# Reading a nanobody interface with a Crp/Fnr family regulator

The starting design is a nanobody that the model cannot place reliably on its target, a Crp/Fnr family transcription regulator from Hyphomicrobiaceae. All structures and effects described here are a structural model's predictions, plausible but never checked by experiment.

Target sequence: MTDVPFDFGFFEKFLIPLKRFRAGEKIFQEGEAGQAMYVVLEGKVDITLGQTVLETVGLHGIFGEMALIEHALRSADAIAKAATEVAVIDTNAFVKLVSNNPHFSLYVMRQMASRVRRMNTRL

Starting nanobody: EVQLVESGGGLVQPGGSLTLSCAASGFAIDDYLMAWYRQAPGKKRELVAFITFLGATYYMDSVKGRFTISRDNAKNSVYLQMNSLRAEDTAVYYCAARDYEVNTVSWGQGTLVTVSS

Folding the sequences together gives this model.
């Protein structure tokens, strides 16, 4: 069993769209239709519900994946905590990344598994 | 107009070092993703390293630990420090700028690096 980390150079290799956000800028809000997930390339993002910070997502963390995977509305706000850069991964980009580097899928699954473990600890 | 001019290529022995420079004009490099690509004879152009607008750096595995990308915003220039050079590093090296808004890439003319004894 080999733990091979995903090579984030693939985002530039396949020209995955990138976006920049200033501190305090909202990336998406609760109740919006979601068509992309995000990977933090620099900075930090707070996932908030009301005034409660549910999670702070740092370097190489993911967020917004549930809307992409489940085709559901955004379940929380995502707000840049600092100057932040993200990769924007819609369905087409997701398939392209997995097709060209299957380790991307393992990376995403690892991030989701880690989040589930944290949620179980907090119940 | 966006222009990228590479320099610093040349002939170097295995284990040697070179510094490539990329002078940019027509835009501020810290508003763009700046990258180095290379193309060896008979091969596809491949990514080597990039630096994002916030200064995060990324490297392909074959050069990680040997190459360093950096930028100097005051000189509007990007650099590639290449150490411990190997024969397989022989290629034409290209500077590239990716516009975040329209997701297009501008290319320089390239500079040749030859690693040979």

Numbering runs sequentially along each chain, without an antibody scheme. Target residues are labelled as such, and all others belong to the nanobody. Each variant is made from the baseline, the best design so far.

## CDR2 and the far end of CDR3

What does p.Phe50Trp/p.Leu54Asn/p.Val105Met do, changing two CDR2 residues and one in CDR3 that have no defined partners yet? The combination is predicted to be harmless, but no help, and is not kept. The nanobody's placement stays uncertain, so this says little about what these positions tolerate.

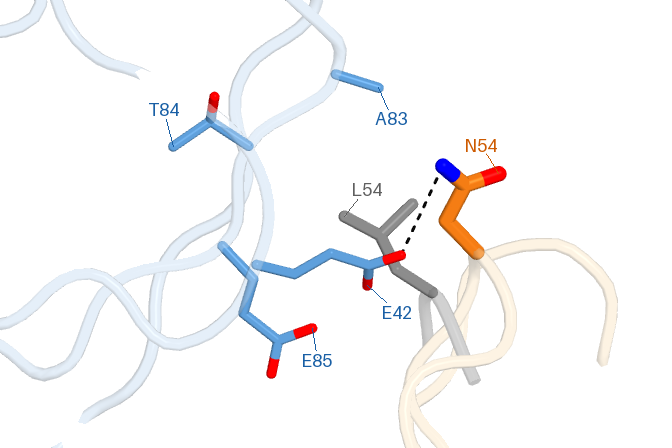
Close-up of p.Leu54Asn (old side chain gray, new orange) with target Glu42, Ala83, Thr84 and Glu85 (blue). Throughout, dashed lines are the polar contacts of just the one model drawn; the text goes by what most predictions agree on, which may be fewer bonds.

How does p.Leu54His fare, putting a polar ring in place of that CDR2 leucine? The modelled interaction gets weaker, and the starting design remains the baseline. Neither design has a dependable pose, so contacts cannot explain the difference.

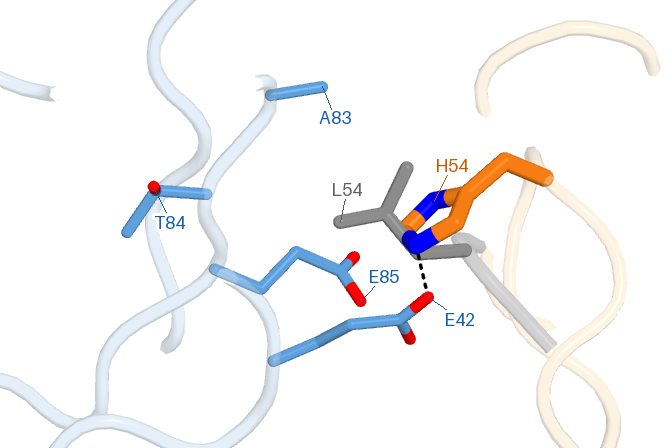
Here p.Leu54His appears with target Glu42, Ala83, Thr84 and Glu85.

What about p.Phe53Leu, which trades the neighboring aromatic ring, also without defined partners, for a smaller branched side chain? By the model, this variant is far more likely to bind, and it becomes the baseline. The nanobody now adopts a definite pose, with Leu53 against target Arg20. Leucine probably fits along the arginine's hydrocarbon stem where a rigid ring cannot.

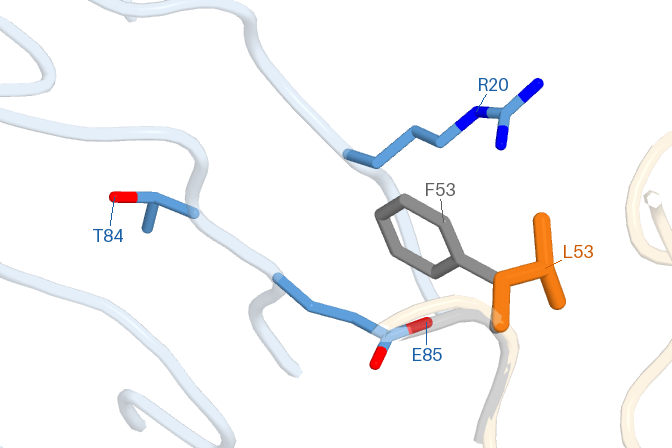
The p.Phe53Leu site is shown with target Arg20, Thr84 and Glu85.

Val105 in CDR3 rests against target Leu15, so what follows from shortening it with p.Val105Ala? The mutation is computed to be unfavorable, and valine stays. Ala105 makes no lasting contact, although Asn103 now leans on target Leu15 and Tyr37 hydrogen-bonds to target Glu12. Alanine seems too short to cover the hydrophobic leucine.

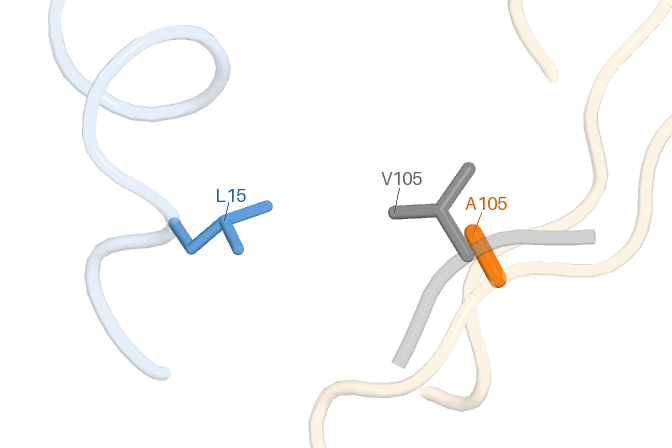
This view shows p.Val105Ala with target Leu15.

## The target's helix and strands

Asp31 forms a salt bridge with target Arg20, Leu54 lies over target Glu42, Ala83, Thr84 and Glu85, and Tyr100 touches target Leu18 and hydrogen-bonds to target Glu85. What happens with p.Asp31Ser/p.Leu54Lys/p.Tyr100Leu? The set is predicted to be very harmful and is dropped. No reliable pose remains. Losing the salt bridge and hydrogen bond may outweigh any attraction between lysine and the glutamates, though the effects cannot be separated.

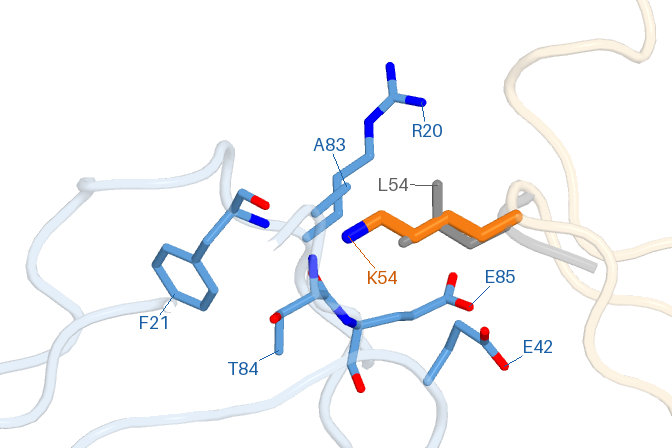
Overlaid on the baseline pose, p.Leu54Lys appears with target Arg20, Glu42, Thr84 and Glu85.

Thr52 hydrogen-bonds to target Glu85, while Tyr58 bonds to target Asp7 and covers target Phe8 and Gly9. Arg98 pairs with target Glu12, touches target Leu15 and bonds to the backbone of target Ile16. How does p.Thr52Asp/p.Tyr58Pro/p.Arg98Trp compare? The modelled interaction gets much weaker, and the baseline stands. The pose is lost, with several possible causes: aspartate faces a like charge, proline can disrupt a strand, and tryptophan cannot form a salt bridge.

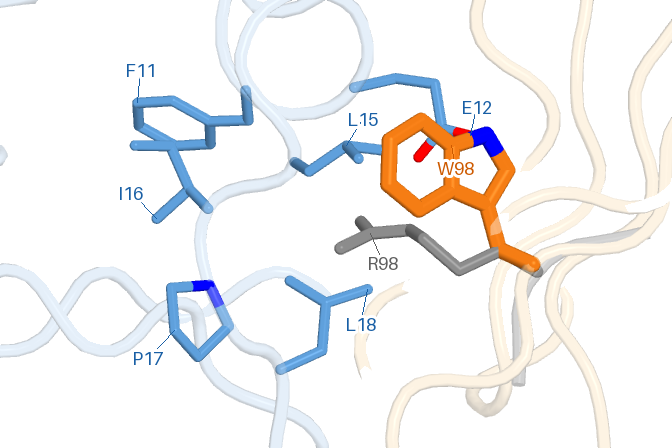
On the baseline pose, p.Arg98Trp is drawn with target Glu12, Leu15 and Ile16.

What if Tyr58 and Arg98 change along with Leu33, which also touches target Glu12, in p.Leu33Lys/p.Tyr58Asp/p.Arg98His? This variant is far less likely to bind, by the model, and is set aside. Its placement is unresolved. Asp58 may repel target Asp7, and a nearby lysine apparently cannot make up for what is removed.

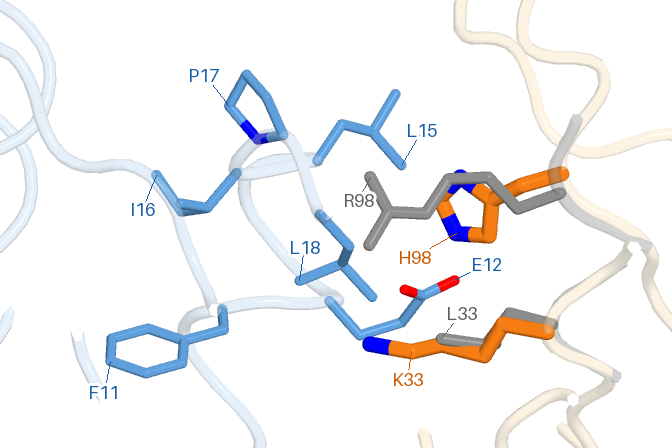
Both p.Arg98His and p.Leu33Lys are laid onto the baseline pose with target Glu12, Leu15 and Leu18.

And p.Leu33Val alone, shortening that CDR1 neighbor of target Glu12? It is computed to be neutral, so the baseline keeps leucine. Val33 touches target Glu12 and Leu18, Phe50 reaches target Phe8 and Gly9, and Thr52 meets target Leu18. Meanwhile Tyr58 lets go of target Asp7 and Gly9, so gains and losses may cancel.

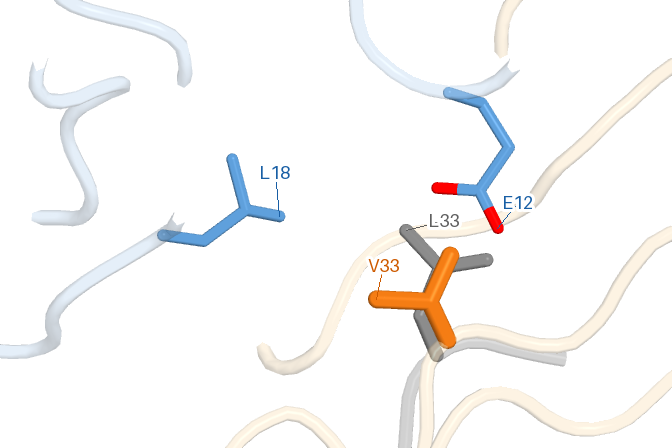
The p.Leu33Val site appears with target Glu12 and Leu18.

## CDR3 and CDR1 around target Leu18

What does p.Arg98His/p.Tyr100Trp/p.Val105Leu do to CDR3, where the old residues engage target Glu12, Leu18 and Leu15, respectively? It is predicted to be harmful and is not adopted. His98 still touches target Glu12 and Leu15, but a hydrogen bond replaces the salt bridge. Leu105 keeps valine's contact, Trp100 finds no stable partner, and Asn103 loses its bond to the backbone of target Leu15. These losses probably outweigh new contacts from Thr52 and Leu54.

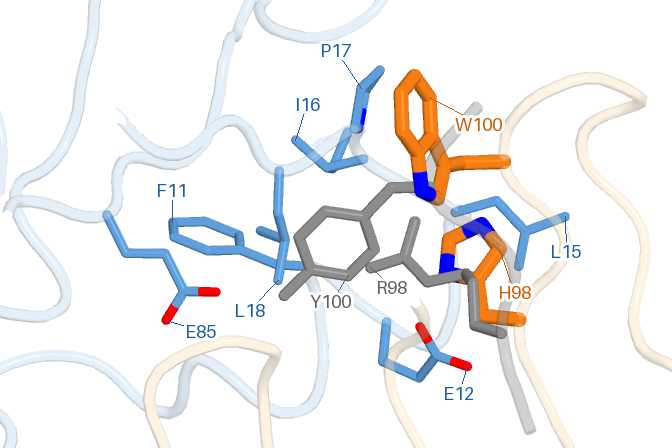
Here p.Arg98His and p.Tyr100Trp are shown with target Glu12, Leu15, Leu18 and Glu85.

Tyr100 spans target Leu18 and Glu85, whereas Ile29 and Val102 have no consistent partners. What comes of p.Ile29Val/p.Tyr100Thr/p.Val102Thr? The modelled interaction gets stronger, and all three mutations enter the baseline. Thr100 keeps the target Leu18 contact without tyrosine's hydrogen bond, while Val29 and Thr102 stay unengaged. CDR2 shifts too: Phe50, Thr52 and Leu54 gain target Gly9, Leu18 and Arg20, respectively, as Tyr58 leaves target Asp7. A smaller residue 100 may let the loops settle, but this variant does not isolate it.

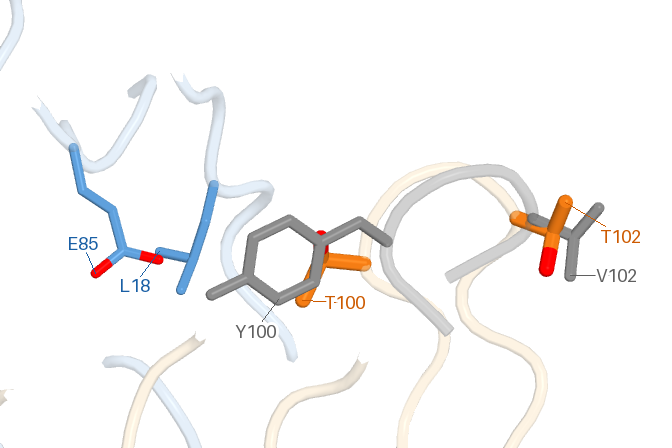
This view shows p.Tyr100Thr and p.Val102Thr with target Leu18 and Glu85.

In CDR1, Ala28 has no regular partner, Asp30 grazes target Arg20, and Leu33 touches target Glu12 and Leu18. How does p.Ala28Thr/p.Asp30Ser/p.Leu33Val fare? It is predicted to be helpful and becomes the baseline. The mutated positions keep much the same contacts, but Leu47, Phe50 and Leu53 now reach target Lys13, Phe8 and Glu85, respectively. The benefit may be indirect, and valine cannot simply take the credit, given its earlier neutral result.

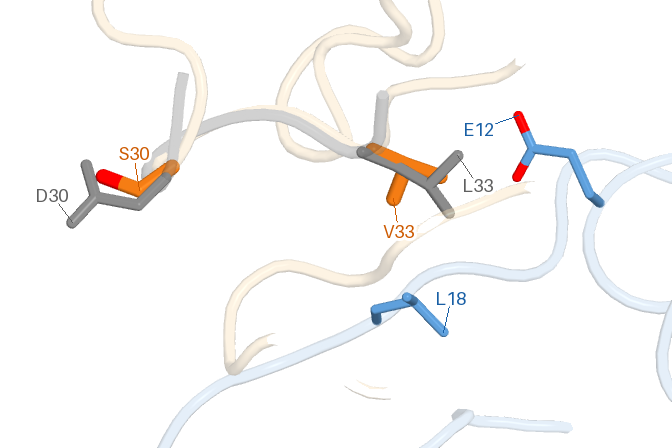
Both p.Leu33Val and p.Asp30Ser appear with target Glu12 and Leu18.

## The CDR2 face and its CDR3 neighbors

Phe50 covers target Phe8, Gly9 and Glu12, Tyr58 touches target Phe8 and hydrogen-bonds to target His60, and Thr100 meets target Leu18. What is the effect of p.Phe50Asn/p.Tyr58Arg/p.Thr100Phe? It is computed to be strongly unfavorable and is discarded. The model can no longer place the nanobody, perhaps because the target helix loses its aromatic cover while position 100 gains bulk.

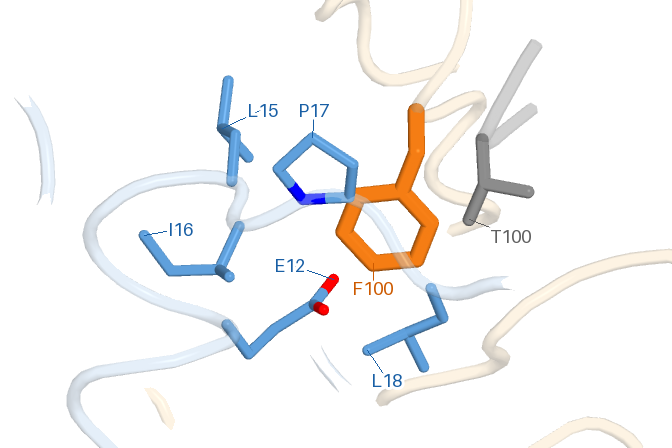
Overlaid on the baseline pose, p.Thr100Phe appears with target Leu15, Pro17 and Leu18.

Leu53 lies against target Arg20 and Glu85, Ala56 brushes target Leu41, and Thr104 lacks a steady partner. Where does p.Leu53Phe/p.Ala56Pro/p.Thr104Ile lead? Binding becomes much less likely in the model, so the baseline holds. The loss of a clear pose echoes the starting design, which also has Phe53, although proline may distort CDR2 as well.

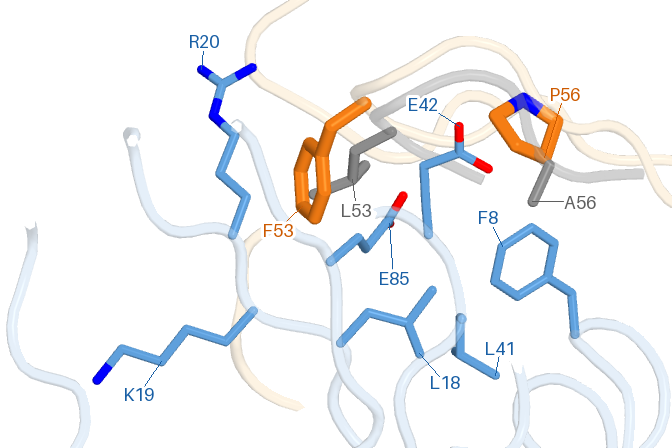
Here p.Leu53Phe and p.Ala56Pro are drawn with target Arg20, Leu41 and Glu85.

Val105 now only skims target Leu15, so what does the extra carbon of p.Val105Ile do? It is predicted to be harmless, without benefit, and valine stays. Ile105 sits more fully against the leucine, which suggests that valine already supplies enough hydrophobic cover.

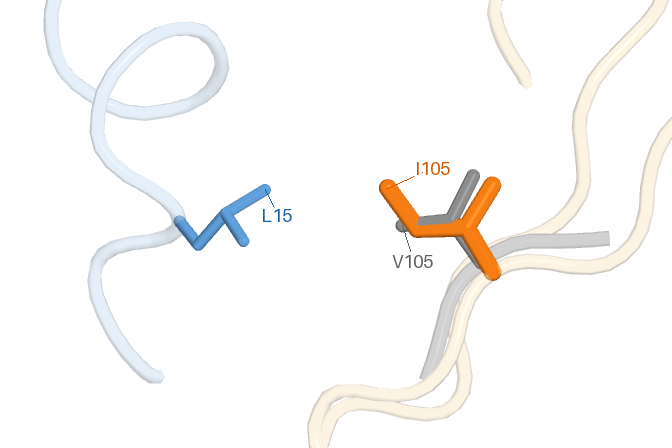
The p.Val105Ile site is shown with target Leu15.

## CDR3 along the target's loop and strand

Gly55 and Ala56 lightly touch target Glu85 and Leu41, respectively, while Arg98 pairs with target Glu12 and bonds to the backbone of target Leu15 and Ile16. What about p.Gly55Pro/p.Ala56Glu/p.Arg98Thr? The modelled interaction gets far weaker, and nothing is carried forward. No settled pose emerges. Threonine lacks arginine's reach and charge, and proline may strain the CDR2 turn.

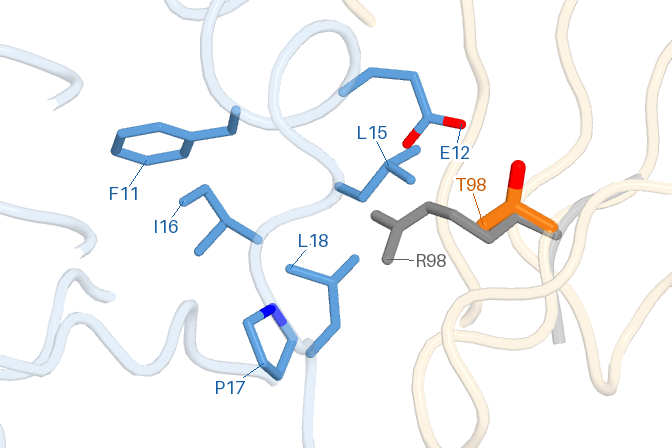
On the baseline pose, p.Arg98Thr is drawn with target Glu12, Leu15 and Ile16.

What happens when p.Thr100Tyr alone returns a ring to the position beside target Leu18? The mutation is computed to be highly unfavorable, and threonine stays. Tyr100 touches target Leu18 and Lys19 and hydrogen-bonds to the backbone of target Arg20, so its contacts do not explain the drop. Its bulk may interfere with how the other loops sit.

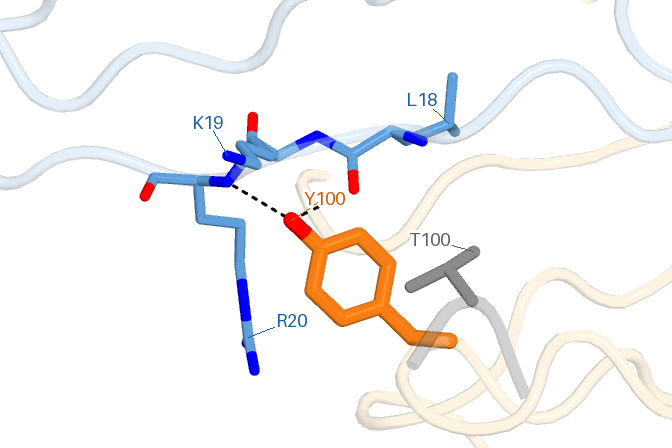
This view shows p.Thr100Tyr with target Leu18, Lys19 and Arg20.

How does p.Leu53Phe/p.Arg98Pro/p.Glu101Ser compare, replacing the leucine at target Arg20, the arginine at target Glu12 and an unengaged glutamate? It is predicted to be severely harmful and is left behind. The pose becomes uncertain. Either the ring at 53 or the loss of arginine's polar bonds could be responsible.

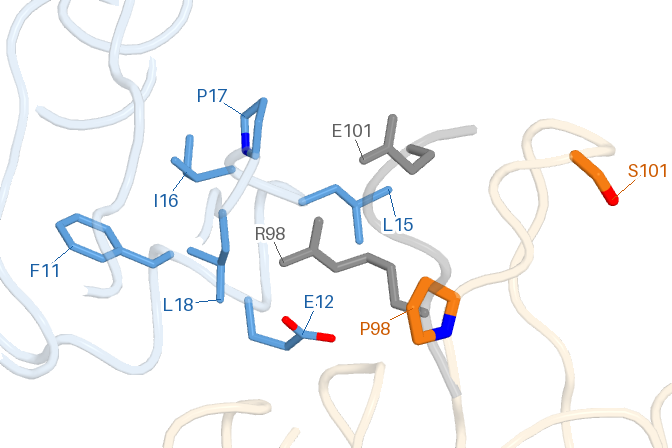
Both p.Arg98Pro and p.Glu101Ser are laid onto the baseline pose with target Glu12, Leu15 and Leu18.

Ala35 just reaches target Glu12, which Phe50 and Arg98 also contact. What does p.Ala35Asp/p.Phe50Leu/p.Arg98Asn do there? By the model, the variant is far less likely to bind, and the baseline is unchanged. It has no dependable placement. Adding an acid near the glutamate while removing its positive partner probably creates repulsion, and leucine may cover less of the helix.

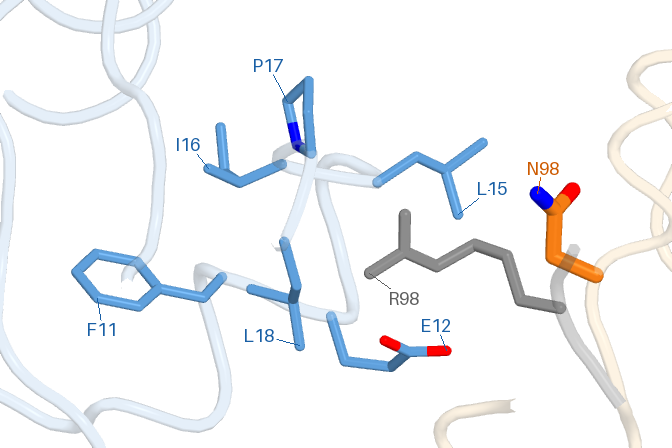
Overlaid on the baseline pose, p.Arg98Asn appears with target Glu12, Leu15 and Ile16.

## The whole interface

The best design carries p.Ala28Thr/p.Ile29Val/p.Asp30Ser/p.Leu33Val/p.Phe53Leu/p.Tyr100Thr/p.Val102Thr. It is predicted to be far more likely to bind than the start, with moderate confidence in its interface.

Final nanobody: EVQLVESGGGLVQPGGSLTLSCAASGFTVSDYVMAWYRQAPGKKRELVAFITLLGATYYMDSVKGRFTISRDNAKNSVYLQMNSLRAEDTAVYYCAARDTETNTVSWGQGTLVTVSS

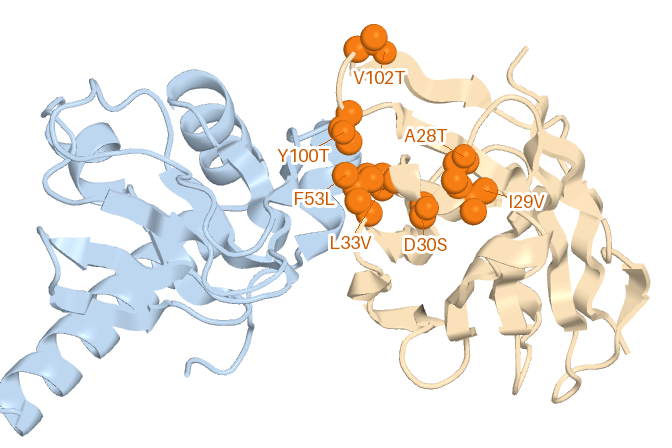
The final complex shows the target in pale blue and the nanobody in pale orange, with side chains that differ from the start as orange spheres.

The predictions most clearly favor leucine at 53 against target Arg20, compact threonine at 100 against target Leu18, and valine or isoleucine at 105 beside target Leu15. Single mutations argue against Phe53, Tyr100, Ala105 and, in the unplaced starting design, His54.

On the less direct evidence of combined mutations, the predictions favor Arg98 for target Glu12 and the nearby loop backbone, aromatic Phe50 and Tyr58 over the target helix, and acidic Asp31 opposite target Arg20. Thr52 and the backbone at Leu53 and Leu54 hydrogen-bond to target Glu85, while Val33 and Leu47 add hydrophobic cover and Asn103 bonds to the target loop. The model disfavors combinations that remove Arg98, put proline in CDR2 or bring new acids near the target's acidic residues.